Scientist: The target is the HTH-type transcriptional repressor NsrR: MLSQKAKYALKALLYLASQEENHISRTIEIAEGANIPKKFLEQILLDLKRAHFVSSKQGKMGGYYLVKSKNEITLADIHRLFDGAIALLPCASLNFYERCIDCKTESECSLRQGLVLIRDETLKAMEGITVASLVHK

The starting binder is a nanobody: QVKLQESGGGLVQPGESLTLSCAVSVRIDSILTTGWYRQAPGKQREMVASINFNGSAMYLDSVKGRFTVSRDNTKNTVKLQMNSLKPEDTAIYYCNAFSNDGGVFYDYWGQGTQVTVSS

Here is the predicted structure of the unmutated complex.
């Protein structure tokens, strides 16, 4: 499930994506404009910067801006950054795989096969949703 | 729990090239960013190059156009191609991995490899 941290990260990205192309937004501006508690936002912006979605300019006129195109940032990206696996069980995970101790053979586990199908459809949908697709709502 | 092992450092003359390599003990596609930091004597460690899970790279301004970071998911390695080396590039170079494990972010570091560019 999408965490509160990932939700606030998406709200911050939507705010930044709605600004004029060369605008650099201060943290307080983002917090007020996107209705995000400032204490959460400060860390979220650092995590987004570490993952190459935003960058910052230092100084009195500094702030944050997108470095990845709003058309290239997906819901799947933000989920991967903050929440990790999409799978309902670890044995169906792509990036956080753990073998189920209760299964005799993974290839014949009908529960895992069904959960892989759910994961794949969920991932496909999340990859299809960009920050740009959400901005003008 | 992520282990990083650097190689490829050495002594070179100005204008020469080196390739640093970092072996990563887990699948690179399970890591958020990987890259390289450096620390010269008496200075703070600084980010040199970083590559995220989508393949996006970022660079320290003074190395842009000279250094290239890349990853090989098949070999679980991260490489730094360093061209047109200058004496100010002399430092210990550290491999870094940034990951999320159970909702907590972690940084992992290699032991470092010395790069010396003669003046």
């Amino acid at each position: 499930m999408l965490s509160q941290k990932a939700k606030y990260a998406l709200k911050a990205l939507l705010y930044l994506a709605s600004q004029e192309e060369n605008h650099i937004s201060r943290t307080i501006e983002i917090a007020e404009g996107a209705n995000i508690p400032k204490k959460f936002l400060e860390q979220i912006l650092l995590d987004l910067k570490r993952a190459h979605f935003v960058s910052s300019k230092q100084g009195k006129m500094g702030g944050y801006y997108l470095v990845k195109s709003k058309n290239e940032i997906t819901l799947a990206d933000i989920h991967r950054l903050f929440d990790g696996a999409i799978a309902l069980l670890p044995c169906a995970s792509l990036n956080f795989y753990e073998r189920c101790i209760d299964c005799k053979t993974e290839s014949e586990c009908s529960l895992r096969q069904g959960l892989v199908l759910i994961r794949d459809e969920t991932l496909k949908a999340m990859e299809g949703i960009t920050v740009a697709s959400l901005v003008h709502k | 729990q992520v282990k990083l092992q650097e190689s490829g450092g050495g002594l070179v003359q100005p204008g020469e090239s080196l390739t640093l390599s970092c072996a990563v003990s887990v699948r690179i596609d399970s890591i958020l960013t990987t890259g390289w930091y450096r620390q010269a004597p008496g200075k703070q460690r600084e980010m040199v190059a970083s590559i995220n899970f989508n393949g996006s790279a970022m660079y320290l301004d003074s190395v842009k156009g000279r250094f290239t970071v890349s990853r090989d998911n098949t070999k679980n390695t991260v490489k730094l191609q360093m061209n047109s080396l200058k004496p100010e590039d002399t430092a210990i170079y550290y491999c870094n991995a940034f990951s999320n494990d159970g909702g907590v972010f972690y940084d992992y570091w290699g032991q470092g490899t010395q790069v010396t560019v003669s003046s």

How does it sit on the target?

Colleague: Its three binding loops meet a site built from helices and loops. CDR1 lies against target R80, L81 and N95. CDR2 gathers around target H52 and extends to D77, while CDR3 covers target D47, R50, L81 and F82. Numbering is sequential along each chain and follows no antibody scheme. All structures and binding effects here come from computation, not measurement.

Scientist: What does F98Y+N100L do in CDR3?

Colleague: Predicted binding is greatly reduced. Binder F98 originally rests against target R50, and binder N100 hydrogen-bonds to the backbone of target L81 and F82. Leucine's side chain cannot make such bonds, but the mutant has no reliable pose, and neither replacement can be blamed alone.

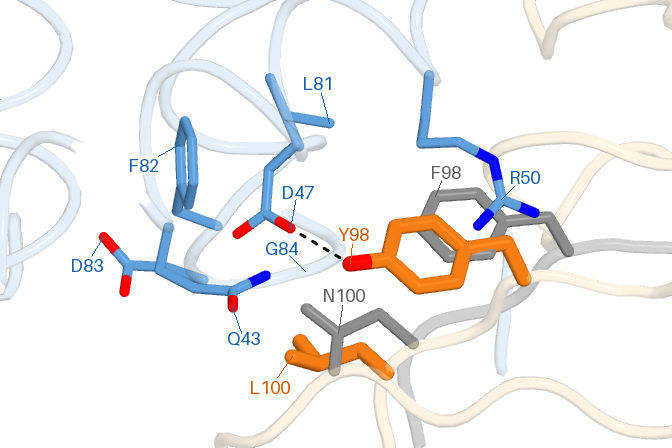
F98Y+N100L near target D47, R50, L81 and F82, with old side chains gray, new ones orange and target residues blue. Dashes in these pictures mark polar contacts in a single prediction; the discussion ignores those that don't recur across predictions.

Scientist: And S30I+L32N in CDR1?

Colleague: Predicted affinity falls sharply. Binder S30 only grazes target R80 and N95, whereas binder L32 lies against target L81. Making that hydrophobic contact polar may be costly, though the replacements come together and the new contacts are uncertain.

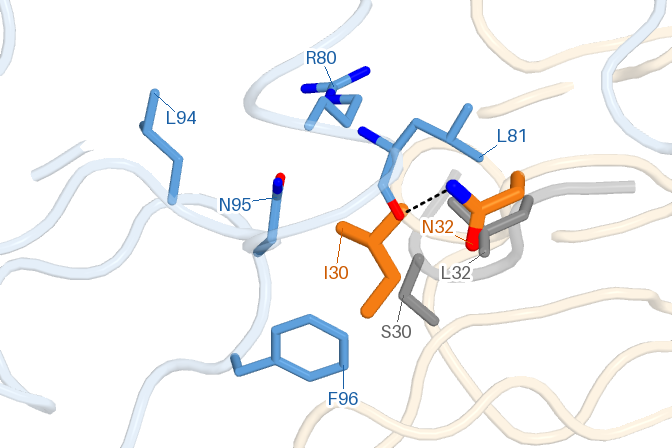
S30I+L32N beside target R80, L81 and N95.

Scientist: What about N54H in CDR2?

Colleague: It is predicted to impair binding. Histidine keeps asparagine's hydrogen bond to target D77 and adds packing against target K68 and D77, so the contacts don't explain the loss.

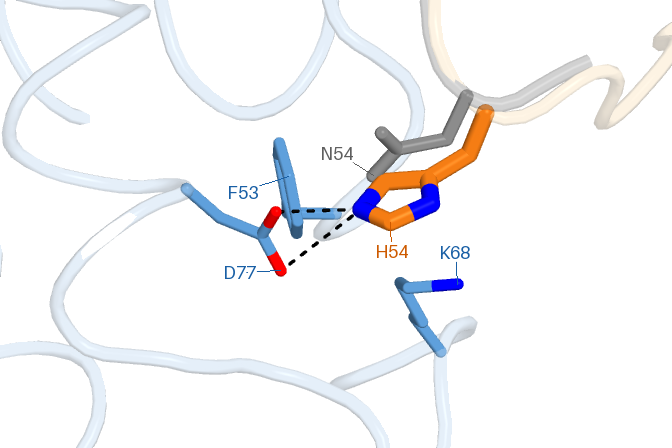
N54H with target F53, K68 and D77.

Scientist: How does F98I fare?

Colleague: It underperforms badly in silico. The ring that lies against target R50 is gone, and the mutant cannot be placed with confidence. A flat aromatic face probably suits arginine's flat, charged end better than a branched aliphatic chain does.

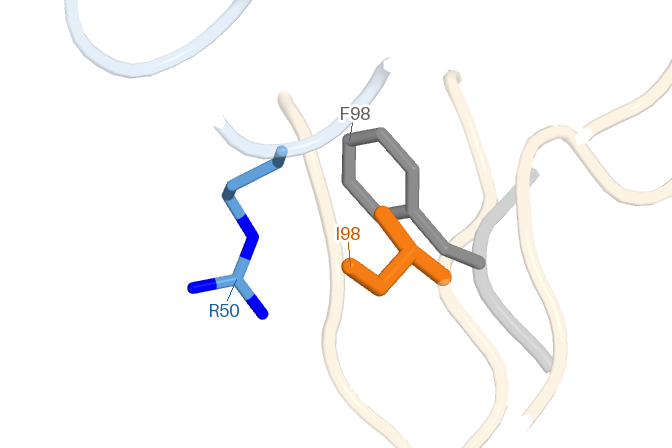
F98I next to target R50.

Scientist: What happens with T33V in CDR1?

Colleague: Predicted affinity rises, making this the best design so far. Threonine only brushes target R50, A51 and H52, while valine settles against A51. Binder S56 also gains a hydrogen bond to target H52. Exchanging a hydroxyl for a methyl plausibly gives the alanine a better nonpolar partner at nearly the same size.

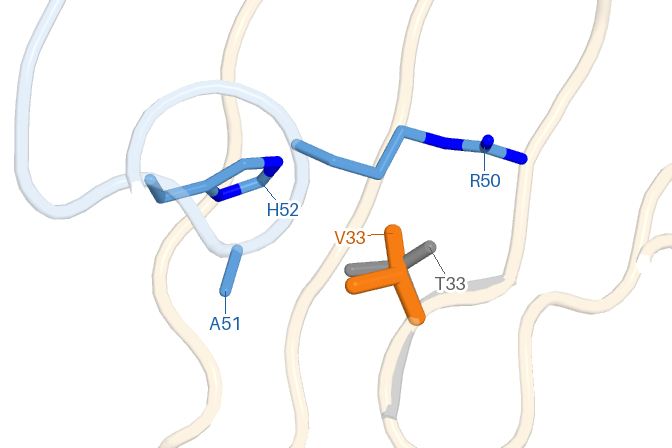
T33V near target R50, A51 and H52.

Scientist: With V33 kept, what does F53W+A57T do in CDR2?

Colleague: The pair is predicted to improve binding, and both are carried forward. Binder F53 contacts the target's F53, D77 and R80; tryptophan retains these and also reaches target A51 and L81. Binder residue 57 hardly meets target H52 before or after. The wider packing might help, but this mutant cannot separate the replacements.

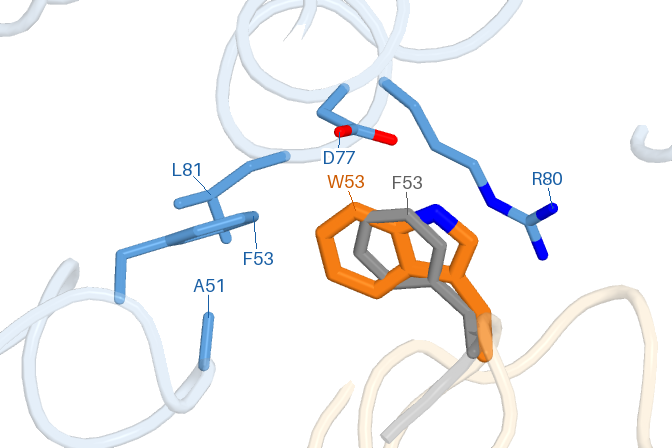
Binder F53W among target A51, F53, D77, R80 and L81.

Scientist: And N52D in the same loop?

Colleague: Predicted binding is far weaker than for the best design so far. Asparagine hydrogen-bonds to the backbone of target A51 and leans on target H52. Aspartate instead forms a salt bridge with target K68. Binder S56 also loses its hydrogen bonding to target H52, and binder W53 loses target L81. The amide, a hydrogen-bond donor unlike aspartate, may hold the loop in place.

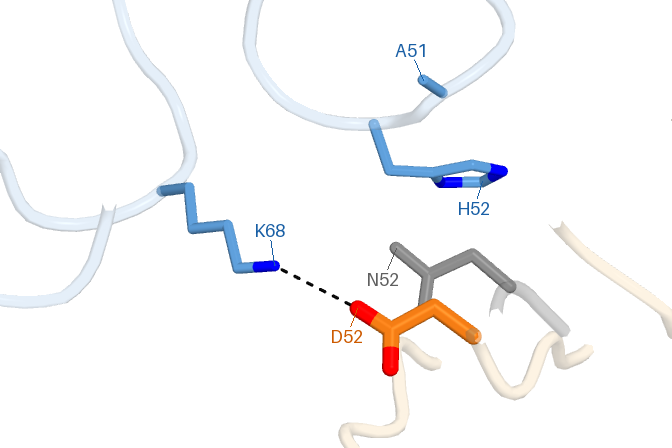
N52D with target A51, H52 and K68.

Scientist: What does D29S do in CDR1?

Colleague: Predicted binding is essentially unchanged. This position hydrogen-bonds to target R80 through its backbone, which serine also does. Binder S56 gains packing against target H52 without evident benefit, and D29 stays.

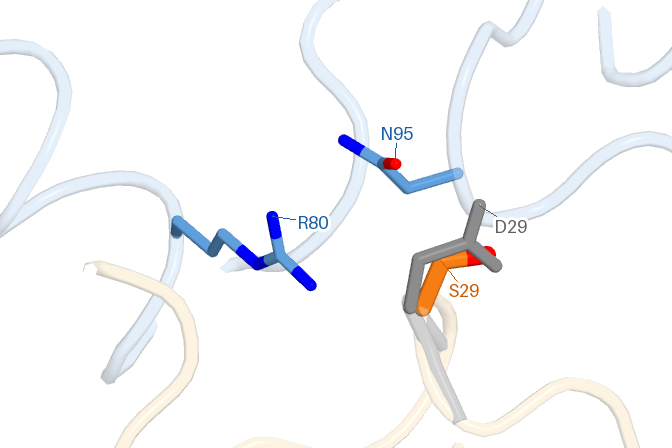
D29S beside target R80 and N95.

Scientist: How about M58N in CDR2?

Colleague: Predicted affinity falls. Both side chains lie against target H52, so the contacts alone give no reason. Perhaps long, nonpolar methionine covers the ring better than a short amide.

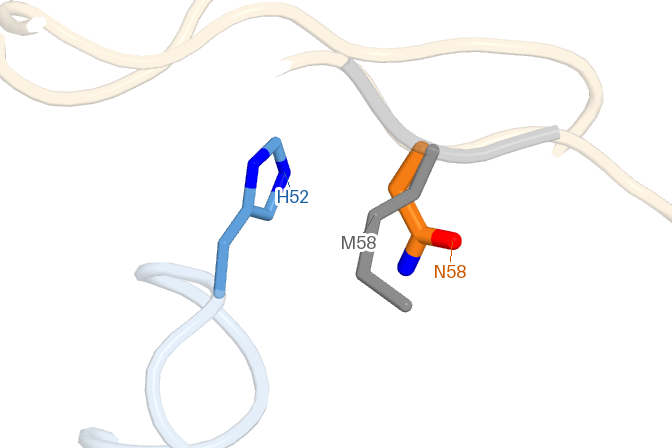
M58N next to target H52.

Scientist: And S50E, also in CDR2?

Colleague: This mutant underperforms in silico. Like serine, glutamate hydrogen-bonds to target H52, and it adds a salt bridge with target R50. However, binder S56 loses a hydrogen bond to target H52. Accommodating a longer, charged side chain may cost more than the salt bridge returns.

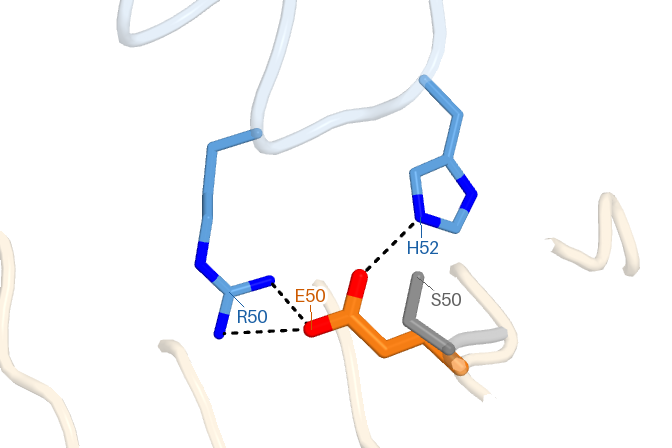
S50E with target R50 and H52.

Scientist: What comes of I51R+D107R, in CDR2 and CDR3?

Colleague: Together they are predicted to impair binding severely. Binder I51 has little contact with target H52, but binder D107 forms a salt bridge with target R50. Arginine at 107 would turn attraction into repulsion. That is a plausible cause, though the mutant has no dependable pose and I51R could contribute.

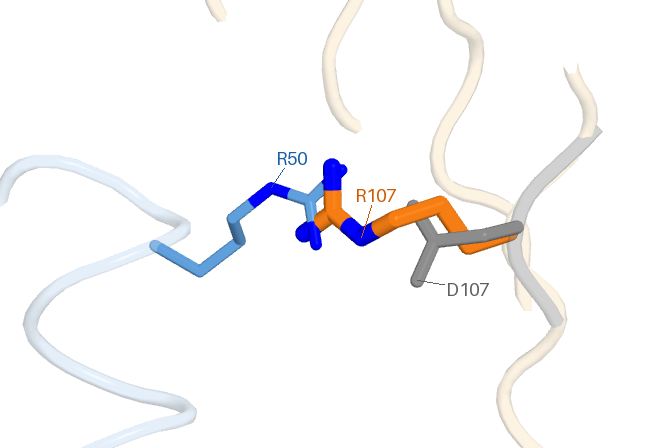
D107R laid onto the earlier design's pose, near target R50.

Scientist: And S50R+F105H, in those same loops?

Colleague: Predicted affinity falls steeply. At binder position 50, a hydrogen bond to target H52 gives way to packing, and a positive charge lands near target R50. Binder H105 hydrogen-bonds to the backbone of target L81 but loses phenylalanine's packing against target D47, L81 and F82. Elsewhere, binder I31 gains a backbone hydrogen bond to target R80, and binder W53 loses target L81. Repulsion and lost packing could both matter.

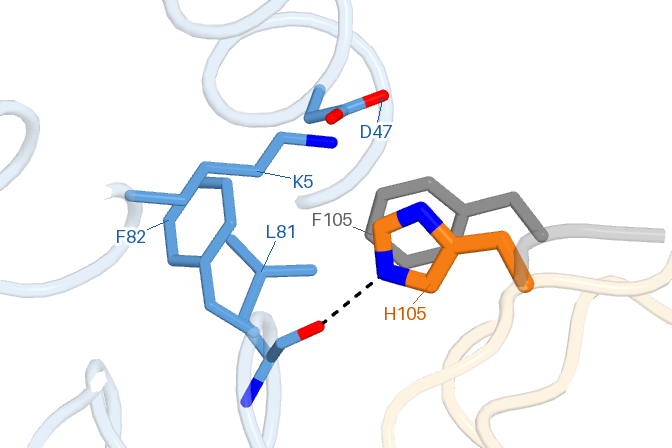
F105H among target K5, D47, L81 and F82.

Scientist: What about G103S in CDR3?

Colleague: Predicted binding holds about level, so glycine stays. Either residue only skims target F82. Binder N100 trades its hydrogen bond to the backbone of target F82 for one to the backbone of target R80, apparently an even exchange.

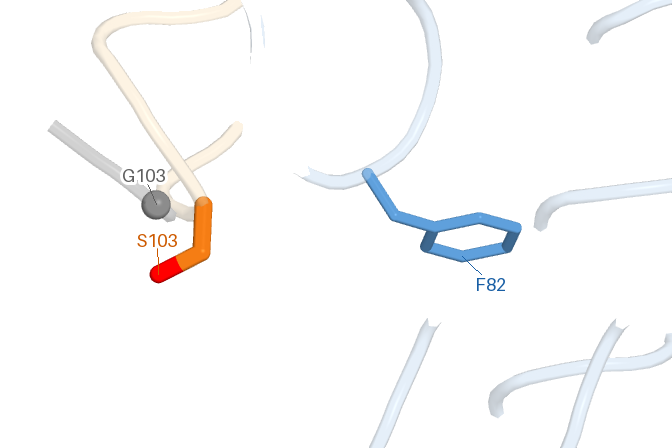
G103S near target F82.

Scientist: How does D29G fare?

Colleague: Predicted affinity hardly moves, and the replacement is not kept. Glycine preserves the backbone hydrogen bond to target R80, as serine does, suggesting that the side chain matters little here.

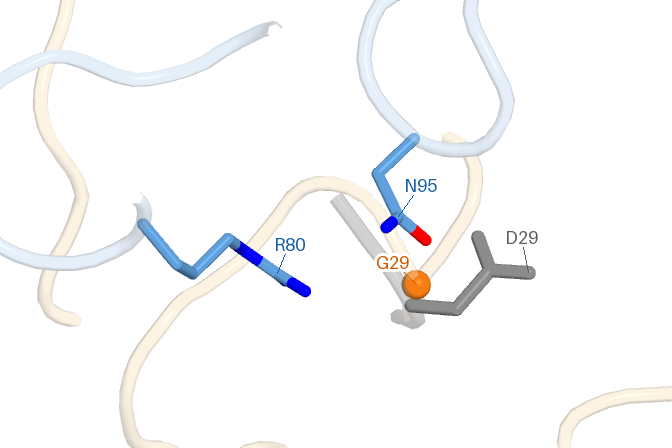
D29G beside target R80 and N95.

Scientist: What does F98W do?

Colleague: It outperforms the best design so far in silico and is carried forward. Where phenylalanine rests against target R50, tryptophan spans target D47, R50, A51 and L81. Binder S56 also gains packing against target H52. The larger ring system probably fills more space while keeping the aromatic face that isoleucine lacks. Tyrosine is aromatic too, but its effect cannot be separated from N100L.

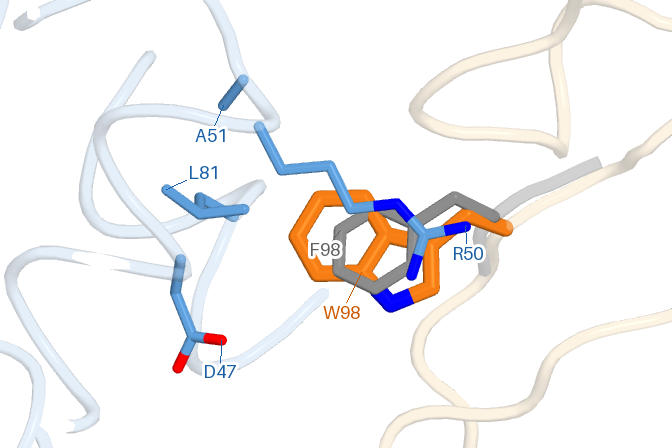
F98W among target D47, R50, A51 and L81.

Scientist: And I51E in CDR2?

Colleague: Predicted binding is about the same, and isoleucine remains. Both residues make only glancing contact with target H52, which may be why the charge is tolerated.

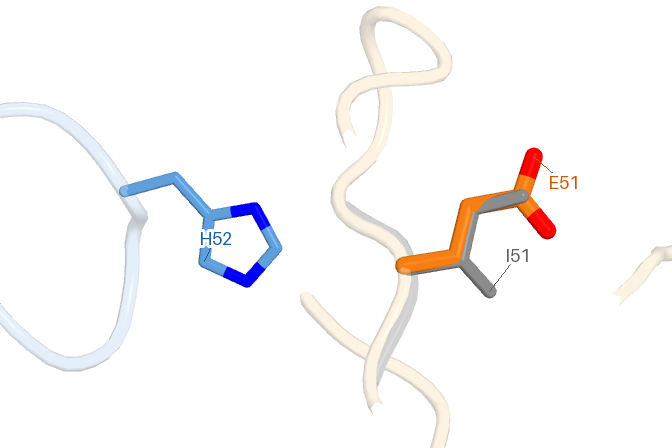
I51E near target H52.

Scientist: What happens with W53F, restoring the binder's phenylalanine?

Colleague: Predicted affinity is practically unchanged, so W53 stays. Phenylalanine keeps target F53, D77 and R80 but gives up A51 and L81. That extra reach seems dispensable here, possibly because binder W98 now touches those residues too. The earlier gain from F53W+A57T still cannot be assigned to either replacement.

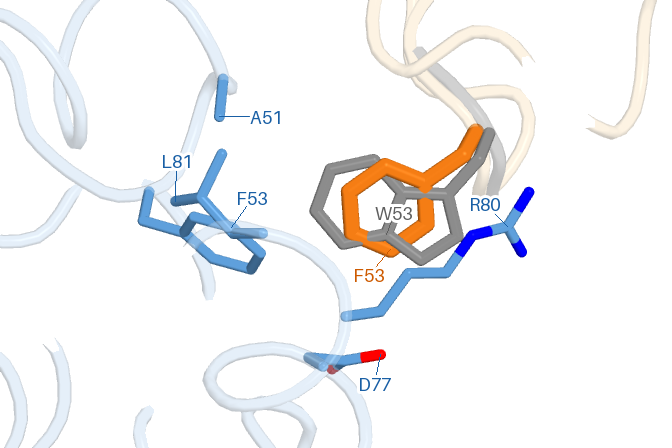
Binder W53F with target A51, F53, D77, R80 and L81.

Scientist: Which design is best overall?

Colleague: The one carrying T33V+F53W+A57T+F98W. Its predicted binding is greatly improved over the start, and its interface is modelled with confidence. Its sequence is: QVKLQESGGGLVQPGESLTLSCAVSVRIDSILVTGWYRQAPGKQREMVASINWNGSTMYLDSVKGRFTVSRDNTKNTVKLQMNSLKPEDTAIYYCNAWSNDGGVFYDYWGQGTQVTVSS

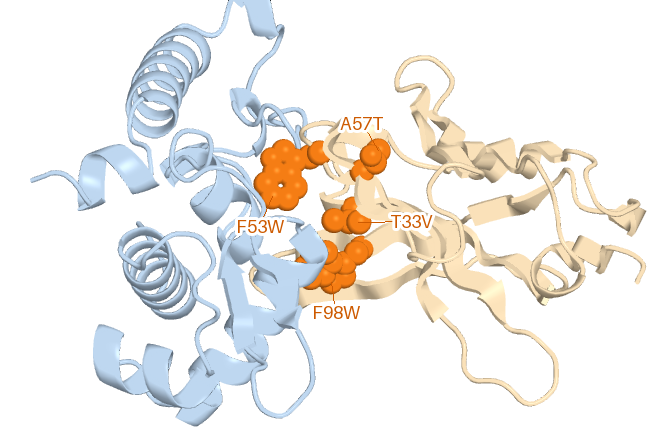
The whole final complex, with the target pale blue, the binder pale orange and side chains that differ from the start as orange spheres.

Scientist: So what does this target want from a binder?

Colleague: The predictions favor nonpolar cover over target A51, L81 and F82, with an aromatic face against target R50. On the binder, that means tryptophan at 98, valine at 33, and either phenylalanine or tryptophan at 53. Around target H52 and D77, they favor the binder's small polar S50, N52 and N54, supported by S56 and flexible M58. Binder L32 and F105 for packing, N100 for hydrogen bonding and acidic D107 opposite target R50 also look worth keeping, although that evidence comes from paired replacements. Binder positions 29, 51 and 103 tolerate the single replacements described.

The predictions disfavor isoleucine at binder position 98, aspartate at 52, histidine at 54, asparagine at 58 and probably positive charge near target R50. A new salt bridge is no guarantee either: with N52D and S50E, it comes with lost hydrogen bonding around target H52 and weaker predicted binding.